A nanobody against a Bacteroidota cofactor biosynthesis domain

The starting design is a nanobody of 118 residues that lies across a largely helical face of its target, a dinitrogenase iron-molybdenum cofactor biosynthesis domain-containing protein from Bacteroidota. All the structures here, and the binding effects judged from them, are computed rather than measured.

The target sequence is: MKRAISALNCQIDEIIAPLFYKCRMFCIHDSELGRANYYENPYFKKSEGYEEDLVDWIVTHGVEEAYSMRFRPKVRALLEAANIKVVELPDQDRSVEEVIESFES

The starting nanobody is: QVQLQESGGGLVQAGGSLRLSCAASGTISSFNAMGWYRQAPGKERELVAGIIRSGTTTYADSVKSRFTISRDNAKNTVYLQMNSLKPEDTAVYYCAAYRRLPRLTTYWGQGTQVTVSS

Folding the sequences together gives this model.
Amino acid sequence: MKRAISALNCQIDEIIAPLFYKCRMFCIHDSELGRANYYENPYFKKSEGYEEDLVDWIVTHGVEEAYSMRFRPKVRALLEAANIKVVELPDQDRSVEEVIESFES
Amino acid sequence: QVQLQESGGGLVQAGGSLRLSCAASGTISSFNAMGWYRQAPGKERELVAGIIRSGTTTYADSVKSRFTISRDNAKNTVYLQMNSLKPEDTAVYYCAAYRRLPRLTTYWGQGTQVTVSS
Repeated sequence: MKRAISALNCQIDEIIAPLFYKCRMFCIHDSELGRANYYENPYFKKSEGYEEDLVDWIVTHGVEEAYSMRFRPKVRALLEAANIKVVELPDQDRSVEEVIESFES
Repeated sequence: QVQLQESGGGLVQAGGSLRLSCAASGTISSFNAMGWYRQAPGKERELVAGIIRSGTTTYADSVKSRFTISRDNAKNTVYLQMNSLKPEDTAVYYCAAYRRLPRLTTYWGQGTQVTVSS
């Protein structure tokens, strides 16, 4: 299973980015491989209006679940329409590593 | 029903090149994304390269700078140019296409074997 986590940088011990769409990076964790890979968000510096493109880009990675503190309504709707489970995390500082550790339960 | 047909696989020596083609029976501009995936024996299927309708691409780190995805809407074809091939690139390569409307659908080709000898 592949899960996308909104990220501030490529450091696993850094706190997650609070907003899924406008985050600098995505961490994509593959539970079958036990591996996390980081990808720059191609739309981080773009103007508004790239929500569909971002979700389509996420789909190419085979993502099944998306993790962040906040999702804009349009982004949530697009993710859910693509059969990606949206997981809203508490508004607390958690590292990418801490979120990944929660997948093992 | 959309059908995807891969071609261009085969046996090649390390350092060589291949170009894979994926011909679609429908209009490829209607897909939200297309991509190439590969599966080696005993391993999970992995993304190699993807291209979304607006042209944004993505690549697996292991193939970055060596492989190039492209599409030709007039020919309803997506390509994967594979240069500087390595034995670890040996796998069955699959084309896939994703469409959100009228309903979410992912189409897969049957795959083409790529074998890179050392």

Numbering runs sequentially along each chain, with no antibody scheme. The binder's CDR2 loop sets Ile52, Ser54, Thr56 and Thr58 against a target surface that includes Tyr43, Asp53 and Trp57. Asn32 of CDR1 and Arg100 of CDR3 meet the target's acidic Asp56. Also in CDR3, Tyr98 rests on target Val59, and Leu104 on target Ala82 and Asn83. The framework joins in, with Tyr37 and Leu47 at target Thr60. Each new design is made from, and compared with, the best so far, called the baseline.

What happens when T57V and L104Y are made together? Thr57 in CDR2 only grazes target Trp57, while Leu104 lies against target Ala82 and Asn83. The pair is predicted to be harmful. Val57 has no lasting contact, Tyr104 keeps only Ala82, and binder Asn32 lets go of target Asp56. A bulky ring may shift the binder, though neither mutation can be blamed alone.

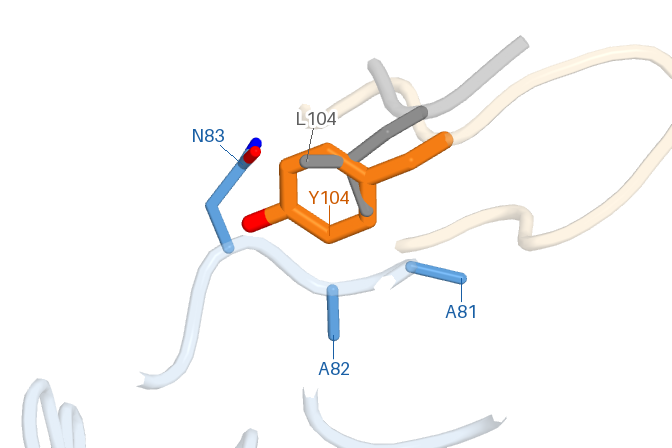
L104Y beside target Ala81, Ala82 and Asn83, with the old side chain gray, the new one orange and target residues blue. Here and below, any dashes link polar atoms that lie close in one sampled model; the text goes by what most predictions agree on, which may be fewer bonds.

How about L104R alone, which puts a charge where leucine meets target Ala82 and Asn83? This design is predicted to bind far more weakly. No reliable bound arrangement emerges, so there are no contacts to read. Plausibly, this small uncharged patch cannot repay the cost of taking arginine out of water.

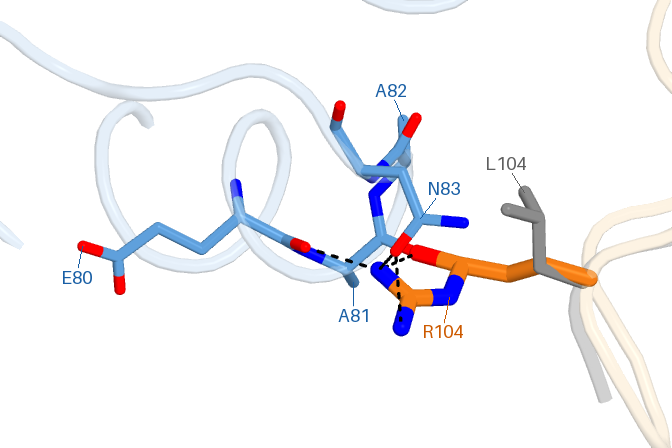
L104R with target Glu80, Ala81, Ala82 and Asn83.

Ser54 in CDR2 hydrogen-bonds to target Asp53, so what should we expect of S54D? It is predicted to be helpful, and becomes the baseline. Asp54 hydrogen-bonds to target Tyr43 and presses against both Tyr43 and Asp53. Elsewhere, binder Tyr98 reaches target Asp56, while binder Asn32 loses its hydrogen bond there. In this setting, the added contacts may outweigh the repulsion between neighboring acids.

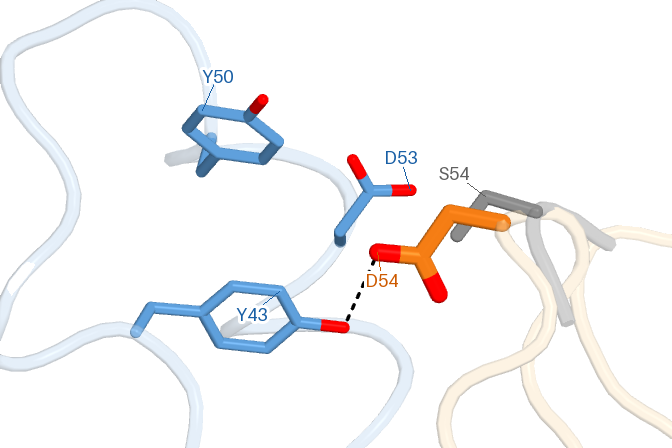
S54D among target Tyr43, Tyr50 and Asp53.

What do Y98F and R99L do in CDR3? Tyr98 now touches target Asp56 and Val59, and Arg99 has no consistent partner. The combination is predicted to be advantageous, and both mutations are carried forward. Phe98 lies on target Val59 and Thr60, while Leu99 still lacks a partner. Binder Arg100 trades packing on target Glu52 for Leu78, and Leu104 gains Val59 and a backbone-to-backbone hydrogen bond with target Ala81. Shedding the hydroxyl may seat the ring better on a nonpolar surface, but Leu99 could also help by shaping the loop.

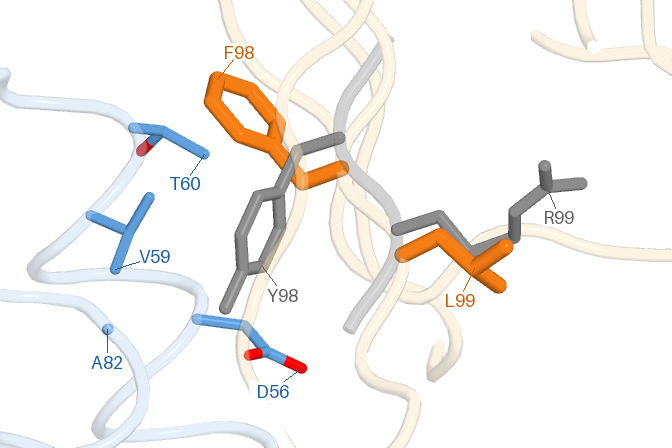
Y98F and R99L with target Asp56, Val59, Thr60 and Ala82.

Suppose we make R53H and F98N, where Arg53 in CDR2 forms salt bridges with target Glu52 and Asp53, and Phe98 covers target Val59 and Thr60. What follows? The change is predicted to be severely damaging, and the binder cannot be placed with confidence. Losing charge pairing and a broad nonpolar contact at once is a likely cause, with the share of each unknown.

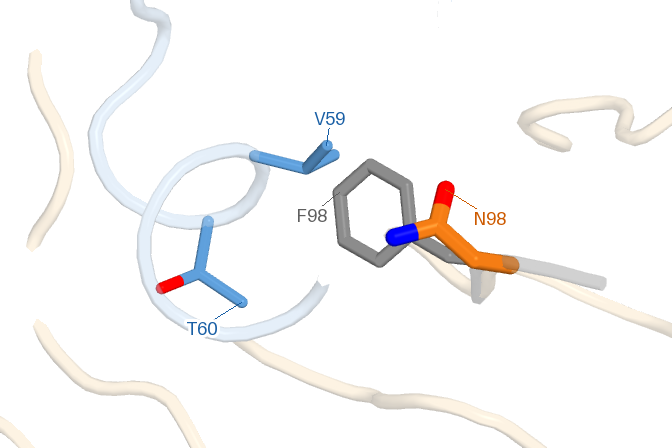
F98N laid onto the baseline's pose, by target Val59 and Thr60.

And if the replacements are both nonpolar, as in I52V with F98M? Ile52 sits against target Asp53, Asp56 and Trp57, and Phe98 against Val59 and Thr60. Much weaker binding is predicted. Val52 and Met98 touch the same residues as before, so the contacts do not explain it. Flexible methionine may be a poor substitute for a flat ring, but this design cannot separate the two mutations.

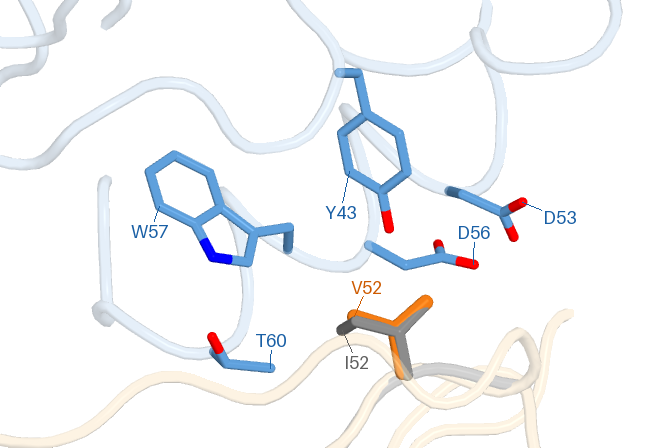
I52V with target Tyr43, Asp53, Asp56, Trp57 and Thr60.

Leu104 now touches target Val59 and Ala82, with its backbone bonded to Ala81. How does L104Q fare? It is predicted to be harmless but no improvement, so leucine stays. Gln104 keeps both packing partners without the backbone bond, and binder Arg100 moves from target Leu78 back to Glu52. Glutamine's methylene groups may supply enough packing in this version of the loop.

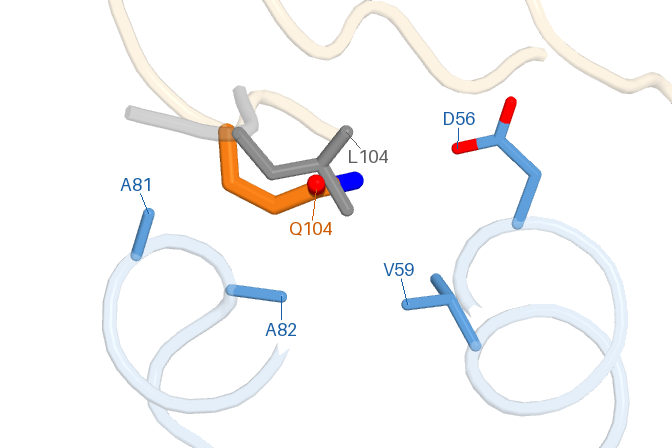
L104Q with target Asp56, Val59, Ala81 and Ala82.

What if I52V is paired with R100Y? Ile52 contacts target Asp53, Asp56 and Trp57, while Arg100 makes a salt bridge with Asp56 and leans on Leu78. The design is predicted to bind more tightly, and both mutations enter the baseline. Val52 keeps the same partners. Tyr100 hydrogen-bonds to Asp56 and lies on target Ala81 and Ala82, and the backbone of binder Leu104 gains a bond to target Asn83. Tyrosine may suit a site with an acid on one side and alanines on the other, although its effect is not isolated. Since valine is acceptable here, suspicion for the earlier loss falls more on F98M.

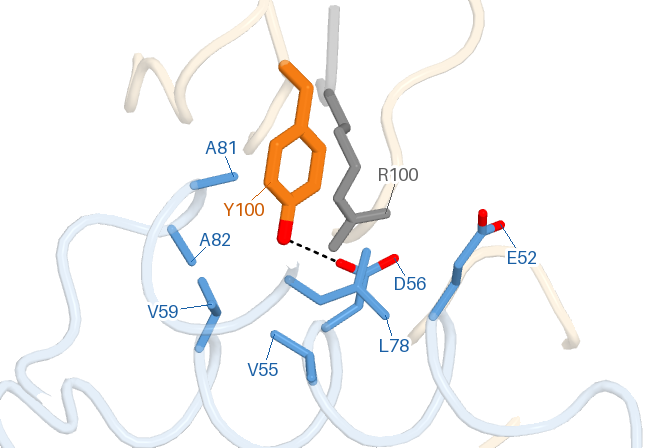
R100Y amid target residues including Asp56, Leu78, Ala81 and Ala82.

With Tyr100 spanning target Asp56, Ala81 and Ala82, what does Y100N do? The mutation is predicted to be harmful. Asn100 merely brushes target Leu78 and the two alanines, and the bond to Asp56 is gone. Binder Arg103 and Leu104 also lose hydrogen bonds, to target Glu80 and Asn83 respectively. Asparagine seems too short to bridge the site and steady the loop.

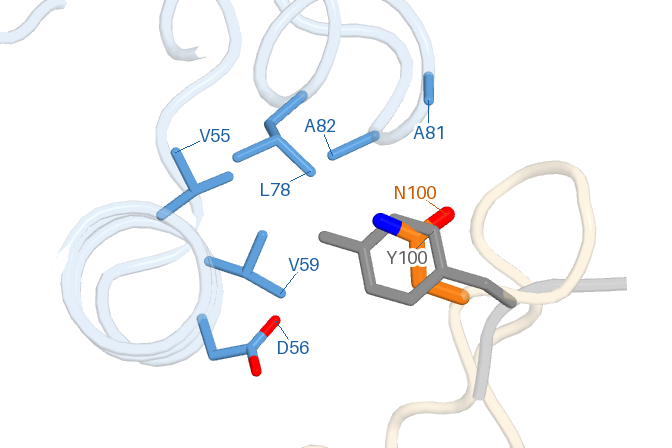
Y100N with target Asp56, Leu78, Ala81, Ala82 and their neighbors.

Where do A33R and Y100H take us? Ala33 in CDR1 is just within reach of target Asp56 and Thr60, and Tyr100 links Asp56 to the target's two alanines. The prediction is that they are very damaging, with no convincing complex formed. Arginine may crowd a tight space and histidine may lack tyrosine's reach, and either could be responsible.

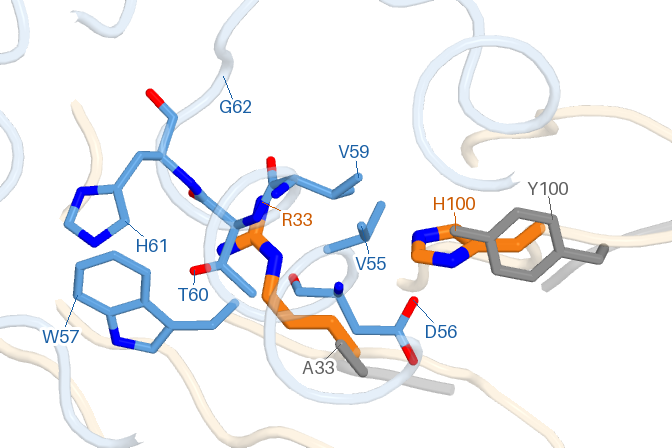
Y100H and A33R laid onto the baseline's pose, near target Asp56, Trp57, Val59 and Thr60.

Consider G50L with L104F. Gly50 in CDR2 lightly touches target Thr60, and Leu104 holds Val59 and Ala82 while its backbone bonds to Ala81 and Asn83. What does extra bulk bring? This design is predicted to bind far more weakly, and its position on the target is uncertain. One or both of the larger side chains may simply lack room.

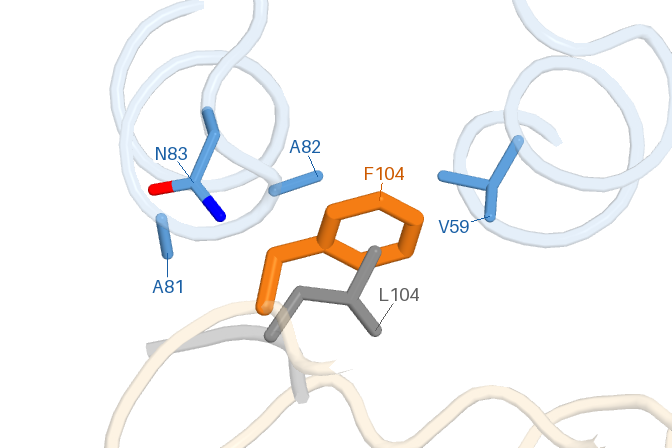
L104F laid onto the baseline's pose, with target Val59, Ala81, Ala82 and Asn83.

How will N32R and T58Y turn out? Asn32 hydrogen-bonds to target Asp56 in this baseline, and Thr58 lies against target Trp57 and His61, bonding to the latter. Together they are predicted to be strongly harmful. The new contacts look attractive: Arg32 forms salt bridges with target Glu52 and Asp56, and Tyr58 bonds to target Thr60 instead of His61. Yet binder Tyr100 loses its bond to Asp56, and binder Thr56 its packing on target Tyr43. The larger residues may win their contacts by disturbing better ones.

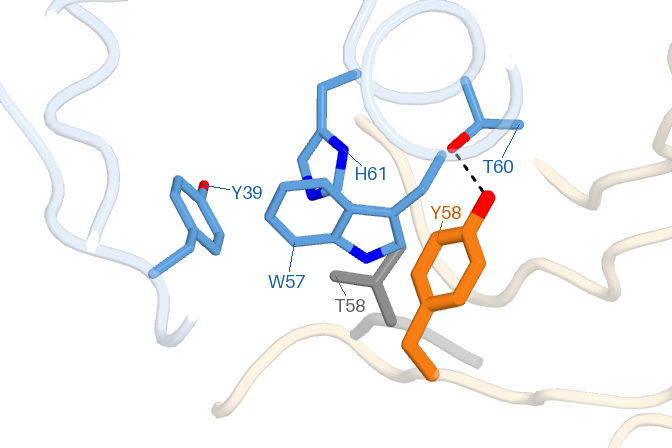
T58Y with target Tyr39, Trp57, Thr60 and His61.

What does L104Q do on the present baseline, where Leu104 touches target Val59 and Ala82 and has backbone bonds to Ala81 and Asn83? It is predicted to be highly damaging. Gln104 rests on Ala82 and Asn83 but loses Val59 and both bonds, and binder Arg103 loses its own bonds to target Glu80 and Asn83. The same mutation was tolerated before Val52 and Tyr100 arrived, which suggests that the loop now relies on leucine to hold it in place.

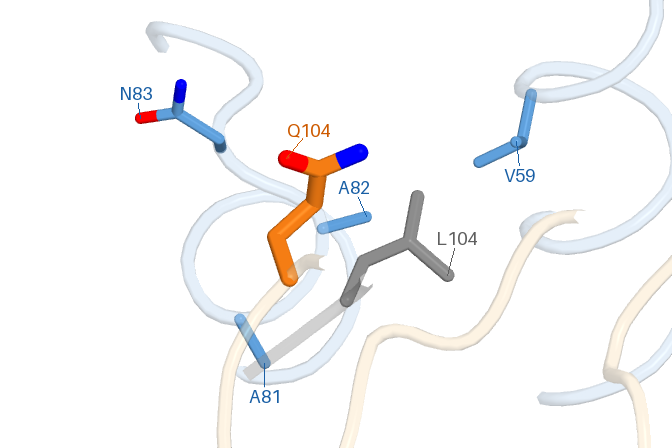
L104Q with target Val59, Ala81, Ala82 and Asn83.

Asp54 bonds to target Tyr43 and sits close to target Asp53. What if D54S restores the original serine? The reversal is predicted to be harmless, with no gain, and aspartate is kept. Ser54 bonds to Asp53 again, while binder Val52 slips off that residue. Aspartate's earlier advantage does not appear in this background, and the contacts do not say why.

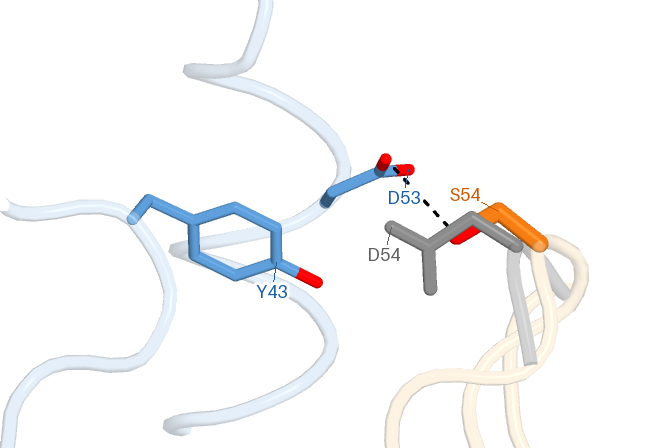
D54S beside target Tyr43 and Asp53.

What about D54E together with T56A? Both old residues hydrogen-bond to target Tyr43, and Thr56 also lies against it and target Pro42. The pair is predicted to be tolerated, leaving the baseline as it is. Glu54 keeps the Tyr43 bond and reaches target Tyr50, Ala56 keeps the packing, and the backbone of binder Thr57 bonds to target Trp57. The Thr56 hydroxyl is apparently dispensable, or else compensated for.

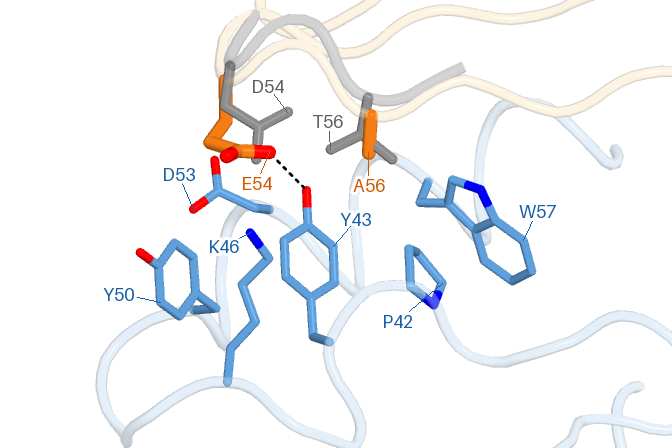
D54E and T56A with target residues including Pro42, Tyr43, Tyr50 and Asp53.

And D54E by itself, lengthening the acid that meets target Tyr43 and Asp53? Predicted binding is about the same, so it is not adopted. Glu54 still bonds to Tyr43 and still sits near the like charge of Asp53, which probably preserves the balance. By comparison, T56A seems to have mattered little in the previous design.

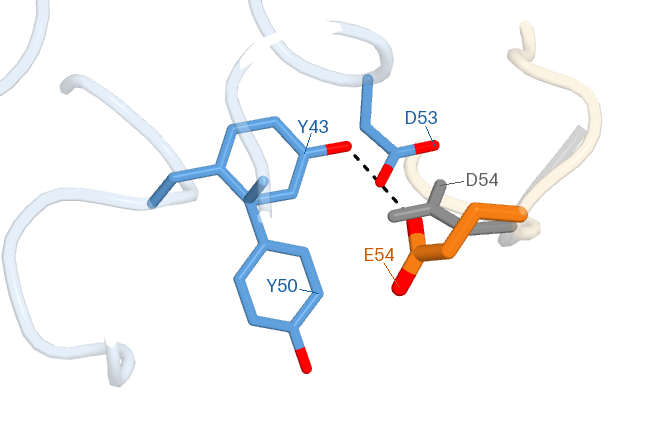
D54E with target Tyr43, Tyr50 and Asp53.

Binder Thr57 hardly reaches the target's Trp57, so what comes of T57W? The mutation is predicted to be harmless without helping, and threonine remains. The new tryptophan hydrogen-bonds to the target's Trp57 through its backbone. Its ring finds no partner and presumably points away from the interface.

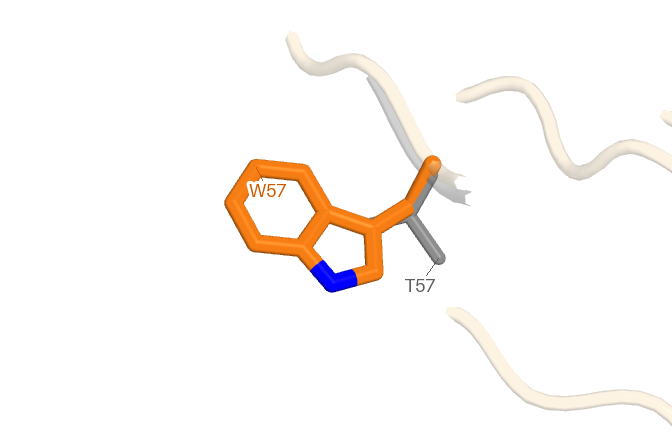
T57W, with no target residue near enough to be drawn.

Asn32 and Tyr100 both hydrogen-bond to target Asp56, and Tyr100 also covers Ala81 and Ala82. What is the effect of N32D with Y100D? It is predicted to be severely harmful, and no dependable binding mode is found. Two new carboxylates beside Asp56 probably repel it, and the ring's packing is removed too, though the causes cannot be separated.

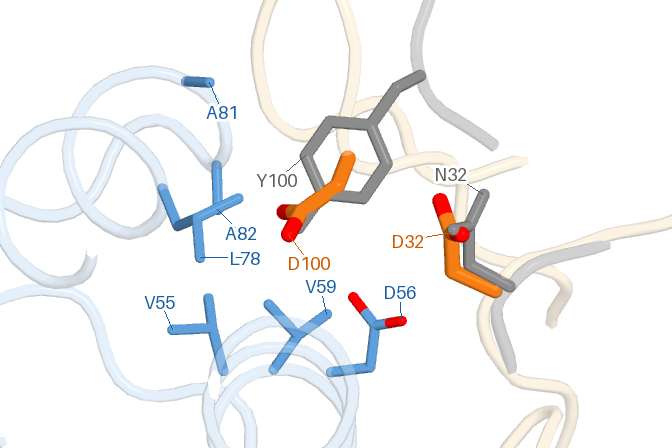
Y100D and N32D laid onto the baseline's pose, near target Asp56, Val59, Ala81 and Ala82.

What happens when D54R reverses the charge of the residue touching target Tyr43 and Asp53? It is predicted to be tolerated, with no advantage, so the baseline stands. Arg54 forms a salt bridge with Asp53, lies on target Tyr50 and bonds to the backbone of target Gly49, but gives up Tyr43. This position seems able to exchange one set of polar contacts for another at little net cost.

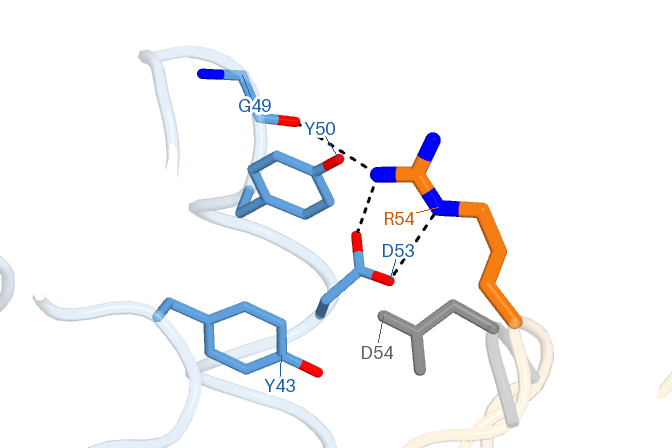
D54R with target Tyr43, Gly49, Tyr50 and Asp53.

The best design overall carries I52V, S54D, Y98F, R99L and R100Y. It is predicted to bind far more tightly than the start, with a confidently modelled interface.

Its sequence is: QVQLQESGGGLVQAGGSLRLSCAASGTISSFNAMGWYRQAPGKERELVAGIVRDGTTTYADSVKSRFTISRDNAKNTVYLQMNSLKPEDTAVYYCAAFLYLPRLTTYWGQGTQVTVSS

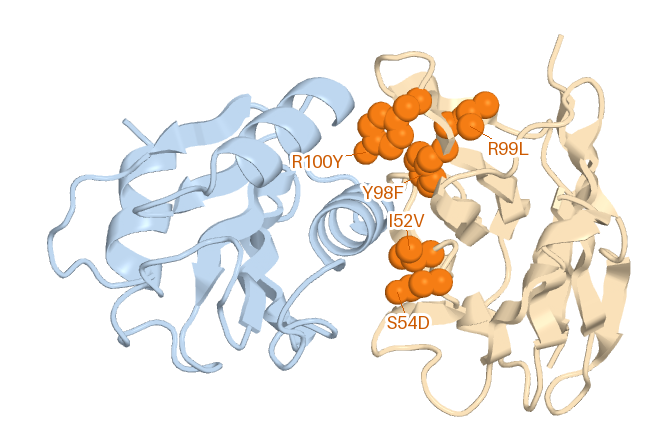
The whole final complex, with the target pale blue, the binder pale orange and the side chains that differ from the start as orange spheres.

So what does this target want from a binder? The predictions favor a CDR3 that covers target Val59, Thr60, Ala81 and Ala82 with well-fitted nonpolar surface: phenylalanine at binder position 98, leucine at 104, and at 100 a tyrosine that can also hydrogen-bond to target Asp56. Binder Arg103 and the Leu104 backbone add hydrogen bonds around the end of the target helix, at Glu80, Ala81 and Asn83.

Elsewhere the favored binder residues are modest in size, with Asn32 at target Asp56, Val52 at Trp57 and Thr58 at His61, supported by framework Tyr37 and Leu47. Binder position 54 accepts serine, either acid or arginine in the final background, and 56 and 57 also show some latitude.

The predictions discourage small polar replacements for the rings at 98 and 100, and replacing Leu104. On the evidence of paired mutations, they also argue against acids facing target Asp56, losing binder Arg53, and adding bulk at binder positions 32, 33, 50 and 58. They favor preserving the close fit of CDR3 over adding salt bridges.